Nanobody substitutions at the surface of a Bacteroidia transcriptional repressor

The nanobody covered a largely helical surface near the amino terminus of its target, a transcriptional repressor from a Bacteroidia bacterium, together with adjoining loop and strand residues. All structures and binding outcomes described here were computed rather than measured.

Target sequence: MDVHKHILRDKISTGGLKVTPQRVAILETLVQMKNHPTADNIYSKLQKQQPNISLGTVYKTLETLATHGIINKVNTDTGLLRYDAITENHHHLICIDKQDISDYFDQDLDRLLTEYFTHHPIPGFTIKHLKLHIIGSFTRNHKH

Starting nanobody: EVQLVESGGGLVQAGGSLRLSCVASGIDVRSSLLAWYRQPPGNERDWVATIFEPFTRYADSVKGRFTVSRDNAKNTLYLQMNSLEPEDTATYYCWDFRNDIWGQGTLVTVSS

Predicted starting complex, target first:
Amino acid sequence: MDVHKHILRDKISTGGLKVTPQRVAILETLVQMKNHPTADNIYSKLQKQQPNISLGTVYKTLETLATHGIINKVNTDTGLLRYDAITENHHHLICIDKQDISDYFDQDLDRLLTEYFTHHPIPGFTIKHLKLHIIGSFTRNHKH
Amino acid sequence: EVQLVESGGGLVQAGGSLRLSCVASGIDVRSSLLAWYRQPPGNERDWVATIFEPFTRYADSVKGRFTVSRDNAKNTLYLQMNSLEPEDTATYYCWDFRNDIWGQGTLVTVSS
């Protein structure tokens, strides 16, 4: 049953792009992967099923998907560009020990941040969204 | 260590309503592509609904009657079933695309 491919096609078309097998395959690969993969990580996984695909094509497709809001880019101080299939606003935990990036969802934090800037507006500036990079490390009893 | 546990099945009269739950562990339902399937007695497993933020998709046979949703705090996927018909009698399963993991299922019986 190709049920997941239909919802991926919806995501692409709602972003204003023509639905092609290559765009679906790259998006599907990103959705399958844990962590926030680089273009190289996605290429390596997809190449097992599509050996003729180029890294350039994967990179170009990811950039197009990101430009149309279908996926997000995750920029870090480490310099490597990573990709995230989750477009809902959220935060990231950045582990300094392992170069790992985790998704962090916290509605209470989002509400707190919104309330703060309601009472402390930045003069002449309109906030569109707030994304935190929460930098630290996991304790010995908590593994990712 | 991904685990899905369905519950909420039971016996209900035609026209009635029922809400199924799928409690997840080892994944975050907020960031997952998840689906409901059902298997009528003696038949193949049929697709019911899929959710992947912000999109949902439904089989034609359940459109307008069933609603899939999530409770992120409880890491739980729901299937709200309204206007139930005897043809909806089945064991209902939740499914996680990333890990290809199924729950054990929960039986729904709709009497006429």

Initially, binder Leu33, Thr50, Phe52 and Phe55 gathered around target Ile7, while binder Phe97 and Arg98 met the target around Val31 and Gln32. Each step modified the best design so far, termed the parent.

1. R30E, S31T and T56Q together ranked far worse than the starting design. In CDR1, Arg30 had rested on target Phe105 and Ser31 on target Ile86, while CDR2 Thr56 only grazed target Ile7. The variant could not be placed reliably, so its contacts offered no explanation.

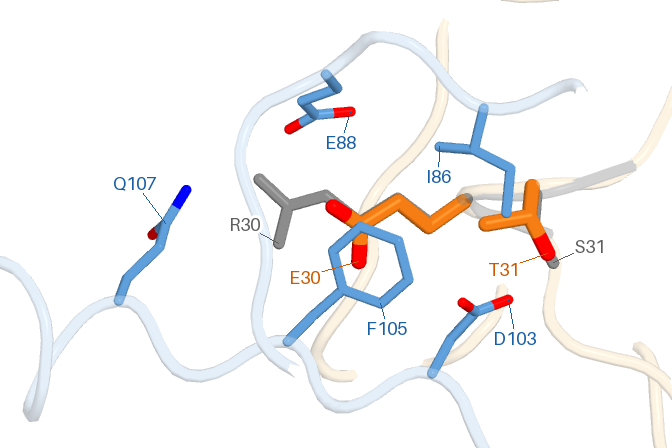
R30E and S31T are overlaid on the parent's pose near target Ile86, Glu88 and Phe105, with old side chains gray, new ones orange and target residues blue. Throughout, dashed lines are the polar contacts of just the one model drawn; only those that persist from model to model count as bonds in the text.

2. The combination I51L, E53R, F55N and F97I scored far below the parent. It removed a possible repulsion between binder Glu53 and target Glu88, but also the rings of binder Phe55 and Phe97, which had covered helical residues of the target. No dependable pose emerged, perhaps because the lost packing outweighed any electrostatic relief.

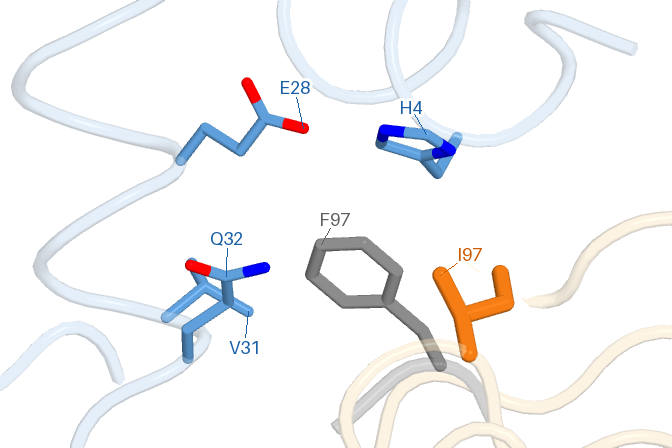
F97I is superimposed on the parent's pose beside target His4, Glu28, Val31 and Gln32.

3. S31D, I51G, T56S and F97I were predicted to weaken binding greatly. CDR3 Phe97 had spanned target His4, Glu28, Val31 and Gln32, a patch that a smaller, branched isoleucine might cover poorly. Glycine could also have loosened CDR2, but the binding geometry was uncertain and the effects inseparable.

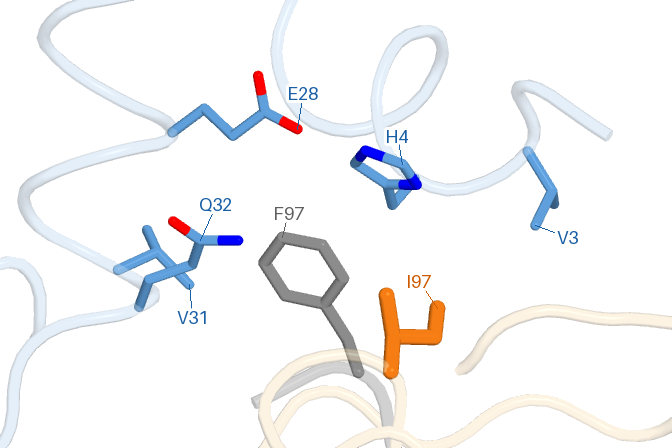
F97I is laid onto the parent's pose among target Val3, His4, Glu28, Val31 and Gln32.

4. With S31F, F52V and F55E, the design ranked far worse. Binder Phe52 and Phe55 had both lain against target Ile7 and Lys11. Valine offered less nonpolar surface, and glutamate may have been repelled by target Asp10, although no trustworthy pose was available to support either inference.

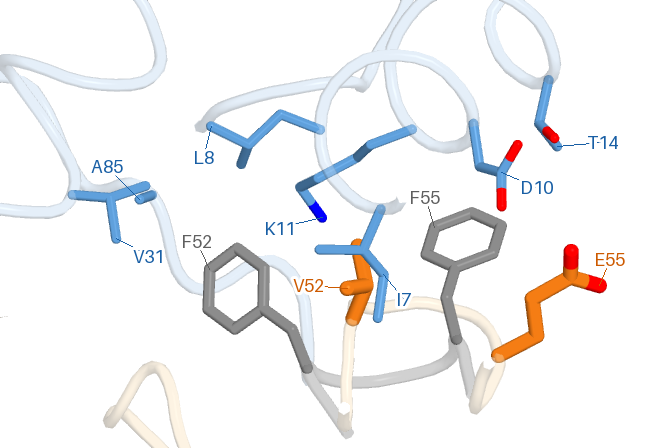
F52V and F55E are overlaid on the parent's pose near target Ile7, Asp10, Lys11 and Val31.

5. D28N, T56V, R98Q and N99D scored above the parent, and all were carried forward. In CDR3, Gln98 preserved the hydrogen bond to the backbone of target Val31, while Asp99 formed a salt bridge with target Lys34, which asparagine had only brushed. Removing a positive charge and adding a negative one beside that lysine plausibly helped, though neither change was isolated. Binder positions 28 and 56 remained peripheral.

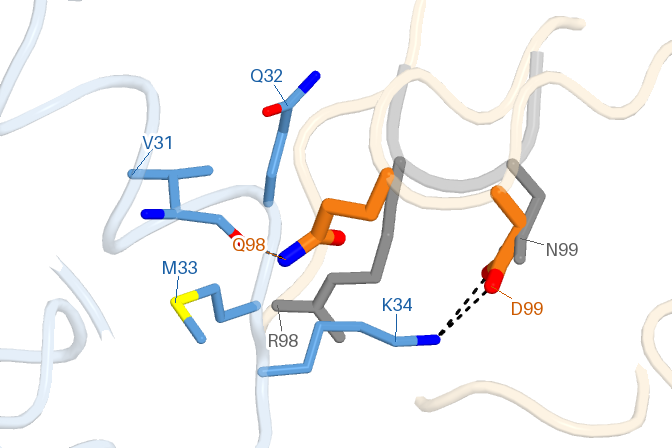
R98Q and N99D are shown with target Val31, Gln32, Met33 and Lys34.

6. A large weakening of binding was predicted for S31D, F52L and Q98L. The substitutions put a charge where binder Ser31 had met the nonpolar target residues Ile86 and Phe105, removed the ring of binder Phe52, and replaced the polar glutamine beside target Lys34. Any of these might explain why no convincing complex was obtained.

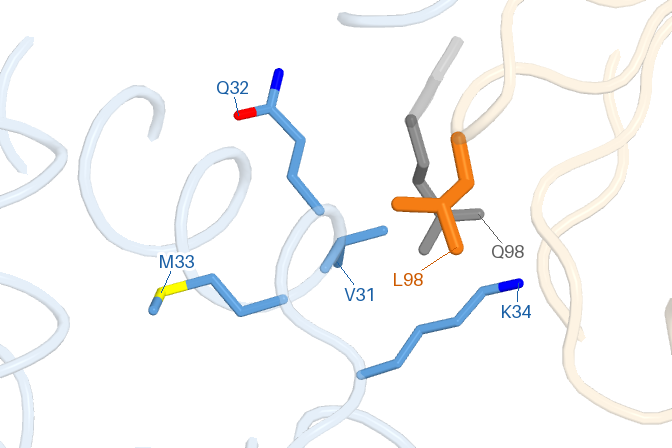
Q98L appears beside target Val31, Gln32 and Lys34.

7. The variant carrying R57M, W95A and Q98E ranked far worse. Its placement was uncertain, but methionine could not reproduce the salt bridge from binder Arg57 to target Asp10, and Glu98 added a second acid beside binder Asp99. Binder Trp95 had made no persistent target contact, yet may have supported the shape of CDR3.

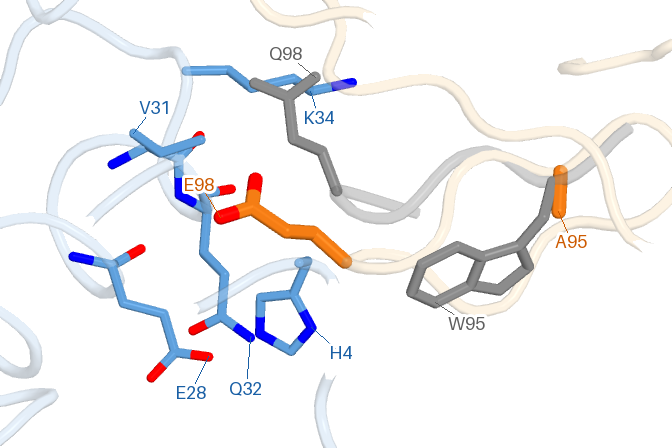
Q98E and W95A are superimposed on the parent's pose with target His4, Glu28, Val31 and Lys34.

8. F55L, R57V and F97L left the design scoring far below the parent. Two aromatic contacts with the target's helices and the charged partner of target Asp10 gave way to smaller aliphatic side chains. Reduced coverage was a plausible cause, although the new contacts could not be assigned.

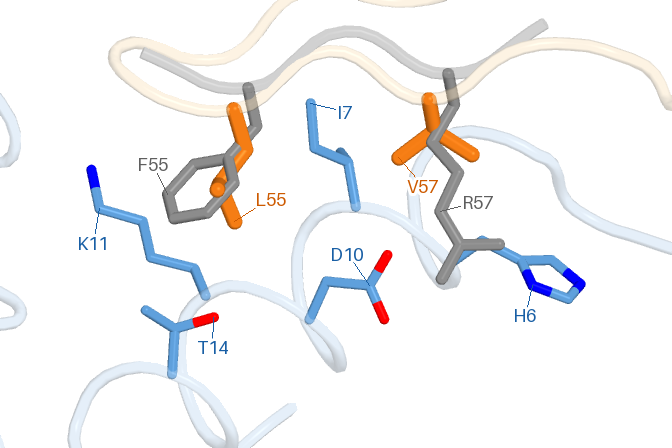
F55L and R57V are shown near target His6, Ile7, Asp10, Lys11 and Thr14.

9. The single substitution S31L was predicted to strengthen binding and was retained. Leucine kept serine's contacts with target Ile86 and Phe105 and also reached target Asp103, suggesting that a larger nonpolar side chain filled this patch more fully. Elsewhere, binder Phe52 gained contact with target Ile86, and binder Gln98 with target Gln32.

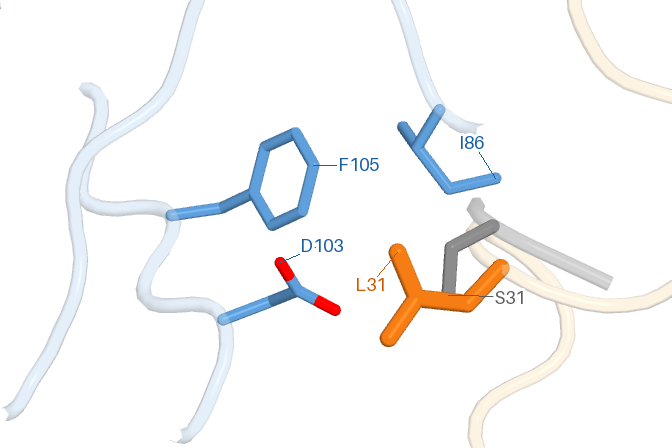
S31L is drawn with target Ile86, Asp103 and Phe105.

10. R30Y, L31T and F55Y ranked worse than the new parent. Binder Tyr30 still touched target Phe105 but lacked the salt bridge that arginine had by then formed with target Glu88. Binder Thr31 kept leucine's partners with less nonpolar surface, and binder Tyr55 lost contact with target Asp10. The cost could not be traced to one substitution.

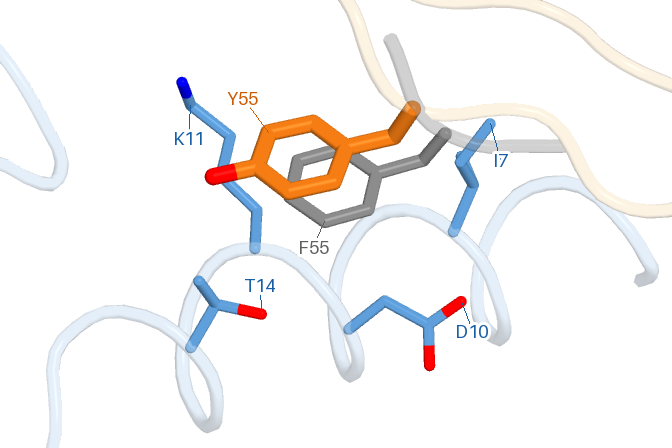
F55Y appears alongside target Ile7, Asp10, Lys11 and Thr14.

11. With V29I, P54G and R57L, the design scored above the parent and replaced it. Binder Leu57 lay against target His6 and Ile7, as arginine had, but gave up the salt bridge with target Asp10. Binder positions 29 and 54 made no lasting target contact before or after. Binder Glu53 gained a hydrogen bond to the backbone of target Glu88, possibly because the neighbouring glycine let CDR2 adjust.

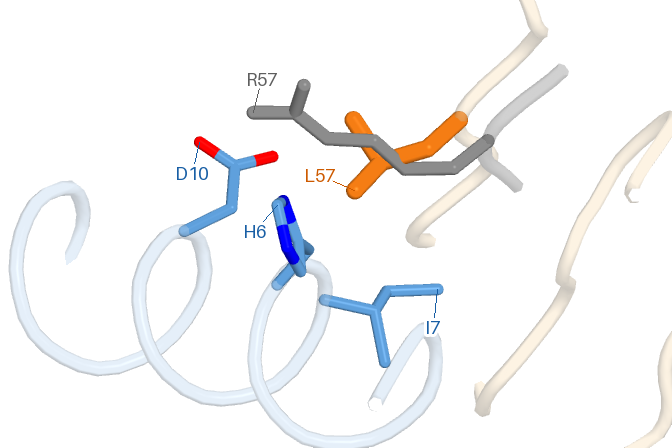
R57L is shown with target His6, Ile7 and Asp10.

12. F52H alone was predicted to weaken binding sharply. Phenylalanine had linked target Ile7, Leu8, Lys11, Val31 and Ile86, whereas histidine packed only against Val31 and hydrogen-bonded to Lys11. The new polar interaction apparently could not compensate for the lost packing in this mostly hydrophobic site.

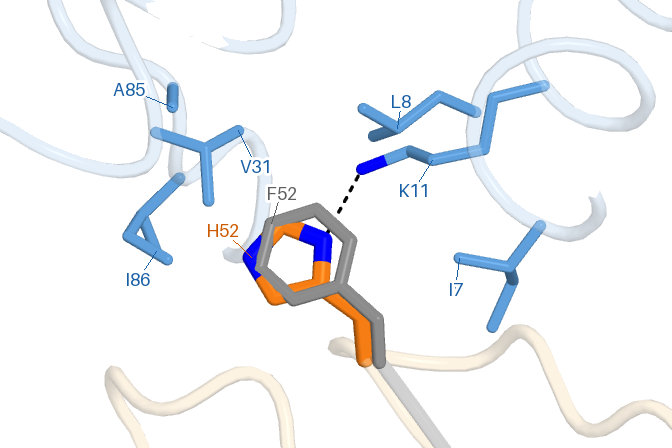
F52H is drawn among target Ile7, Leu8, Lys11, Val31 and Ile86.

13. G54P, L57R, Q98W and D99N together ranked far worse. Asparagine removed the charge that had paired with target Lys34, and bulky tryptophan may have fitted poorly where glutamine had bonded to the backbone of target Val31. Only tryptophan was not a return to a starting residue, but without a reliable pose or a separate test its role remained conjectural.

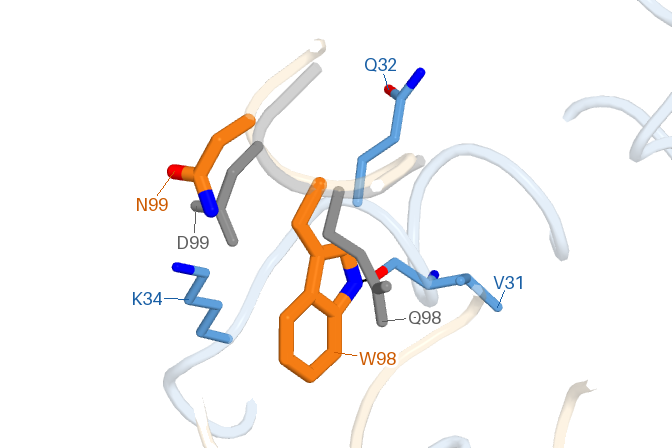
Q98W and D99N appear near target Val31, Gln32 and Lys34.

14. The step combining L33I, F55V, L57Y and D99I scored far below the parent. Binder Tyr57 hydrogen-bonded to target Asp10, but Ile33 and Val55 failed to keep the binder's earlier packing around target Ile7, and the salt bridge to target Lys34 disappeared. Binder Phe52 also lost target Leu8 and Val31, suggesting that the interface had shifted.

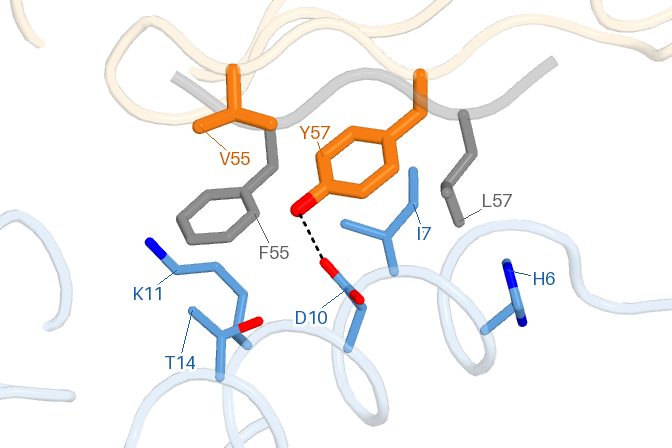
L57Y and F55V are shown beside target His6, Ile7, Asp10, Lys11 and Thr14.

15. N28D ranked about level with the parent and was not adopted. Asparagine had only skimmed target Phe105, and aspartate found no consistent partner. The salt bridge between binder Arg30 and target Glu88 was lost, while binder Leu33 gained contact with target Val31, so these changes were presumably minor or offsetting.

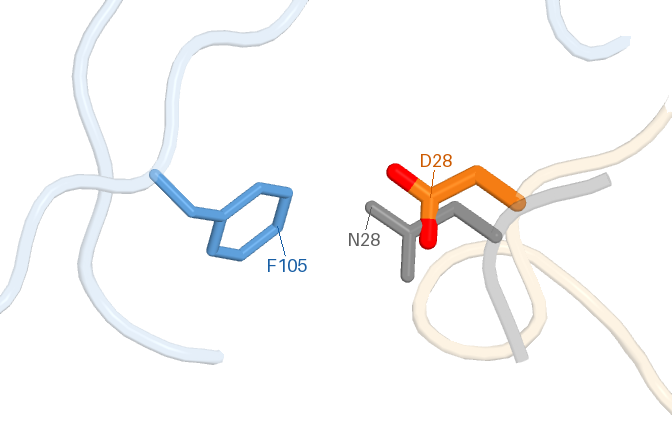
N28D is drawn with target Phe105.

16. For L33F, F52L and F55L, predicted binding weakened greatly. Binder Phe33 added target Leu8 and Val31 to that position's contacts, but binder Leu52 retained only target Ile7, and binder Leu55 no longer reached target Asp10 or Thr14. A new ring in CDR1 seemingly could not replace those removed from CDR2.

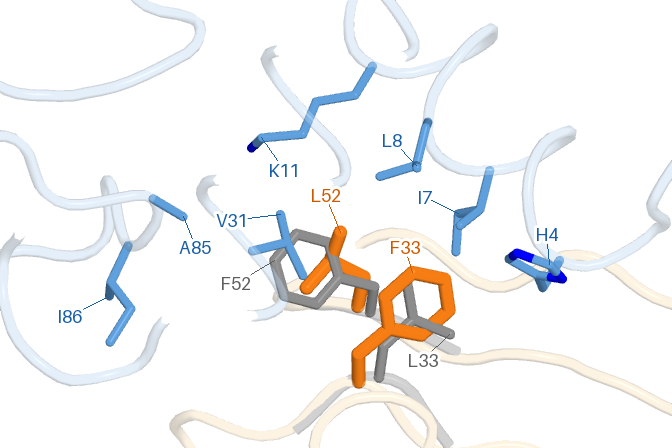
F52L and L33F appear among target His4, Ile7, Leu8, Val31 and Ile86.

The best design arose at step 11 and ranked far better than the start. It carried D28N, V29I, S31L, P54G, T56V, R57L, R98Q and N99D, and its interface was modelled with confidence.

Final nanobody: EVQLVESGGGLVQAGGSLRLSCVASGINIRLSLLAWYRQPPGNERDWVATIFEGFVLYADSVKGRFTVSRDNAKNTLYLQMNSLEPEDTATYYCWDFQDDIWGQGTLVTVSS

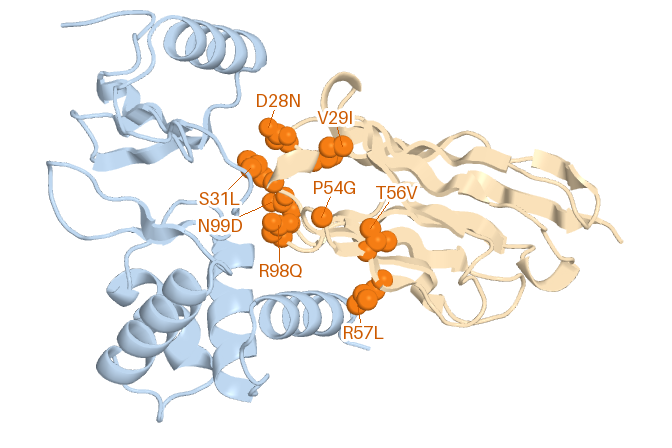
The whole final complex is shown with the target pale blue, the binder pale orange and side chains differing from the start as orange spheres.

Overall, the predictions favored a hydrophobic centre with polar partners at its edges. Single substitutions gave the clearest evidence, supporting phenylalanine at binder position 52, against target Ile7, Leu8 and Val31, and leucine at binder position 31, against target Ile86 and Phe105. Binder Leu33, Phe55 and Phe97 extended the packing over the target's helices. Every variant replacing them ranked worse, though always with other substitutions present.

At the edges, the favored design paired binder Gln98 with the backbone of target Val31, binder Asp99 with target Lys34, and binder Glu53 with target Lys11 and the loop at Thr87 and Glu88. Binder position 57 did not require a charge, since leucine served in the presence of Ile29 and Gly54. The predictions argued against making binder position 52 smaller or more polar and, less directly, against shrinking the rings at 55 and 97, placing an acid at 31, or putting a large hydrophobic residue at 98.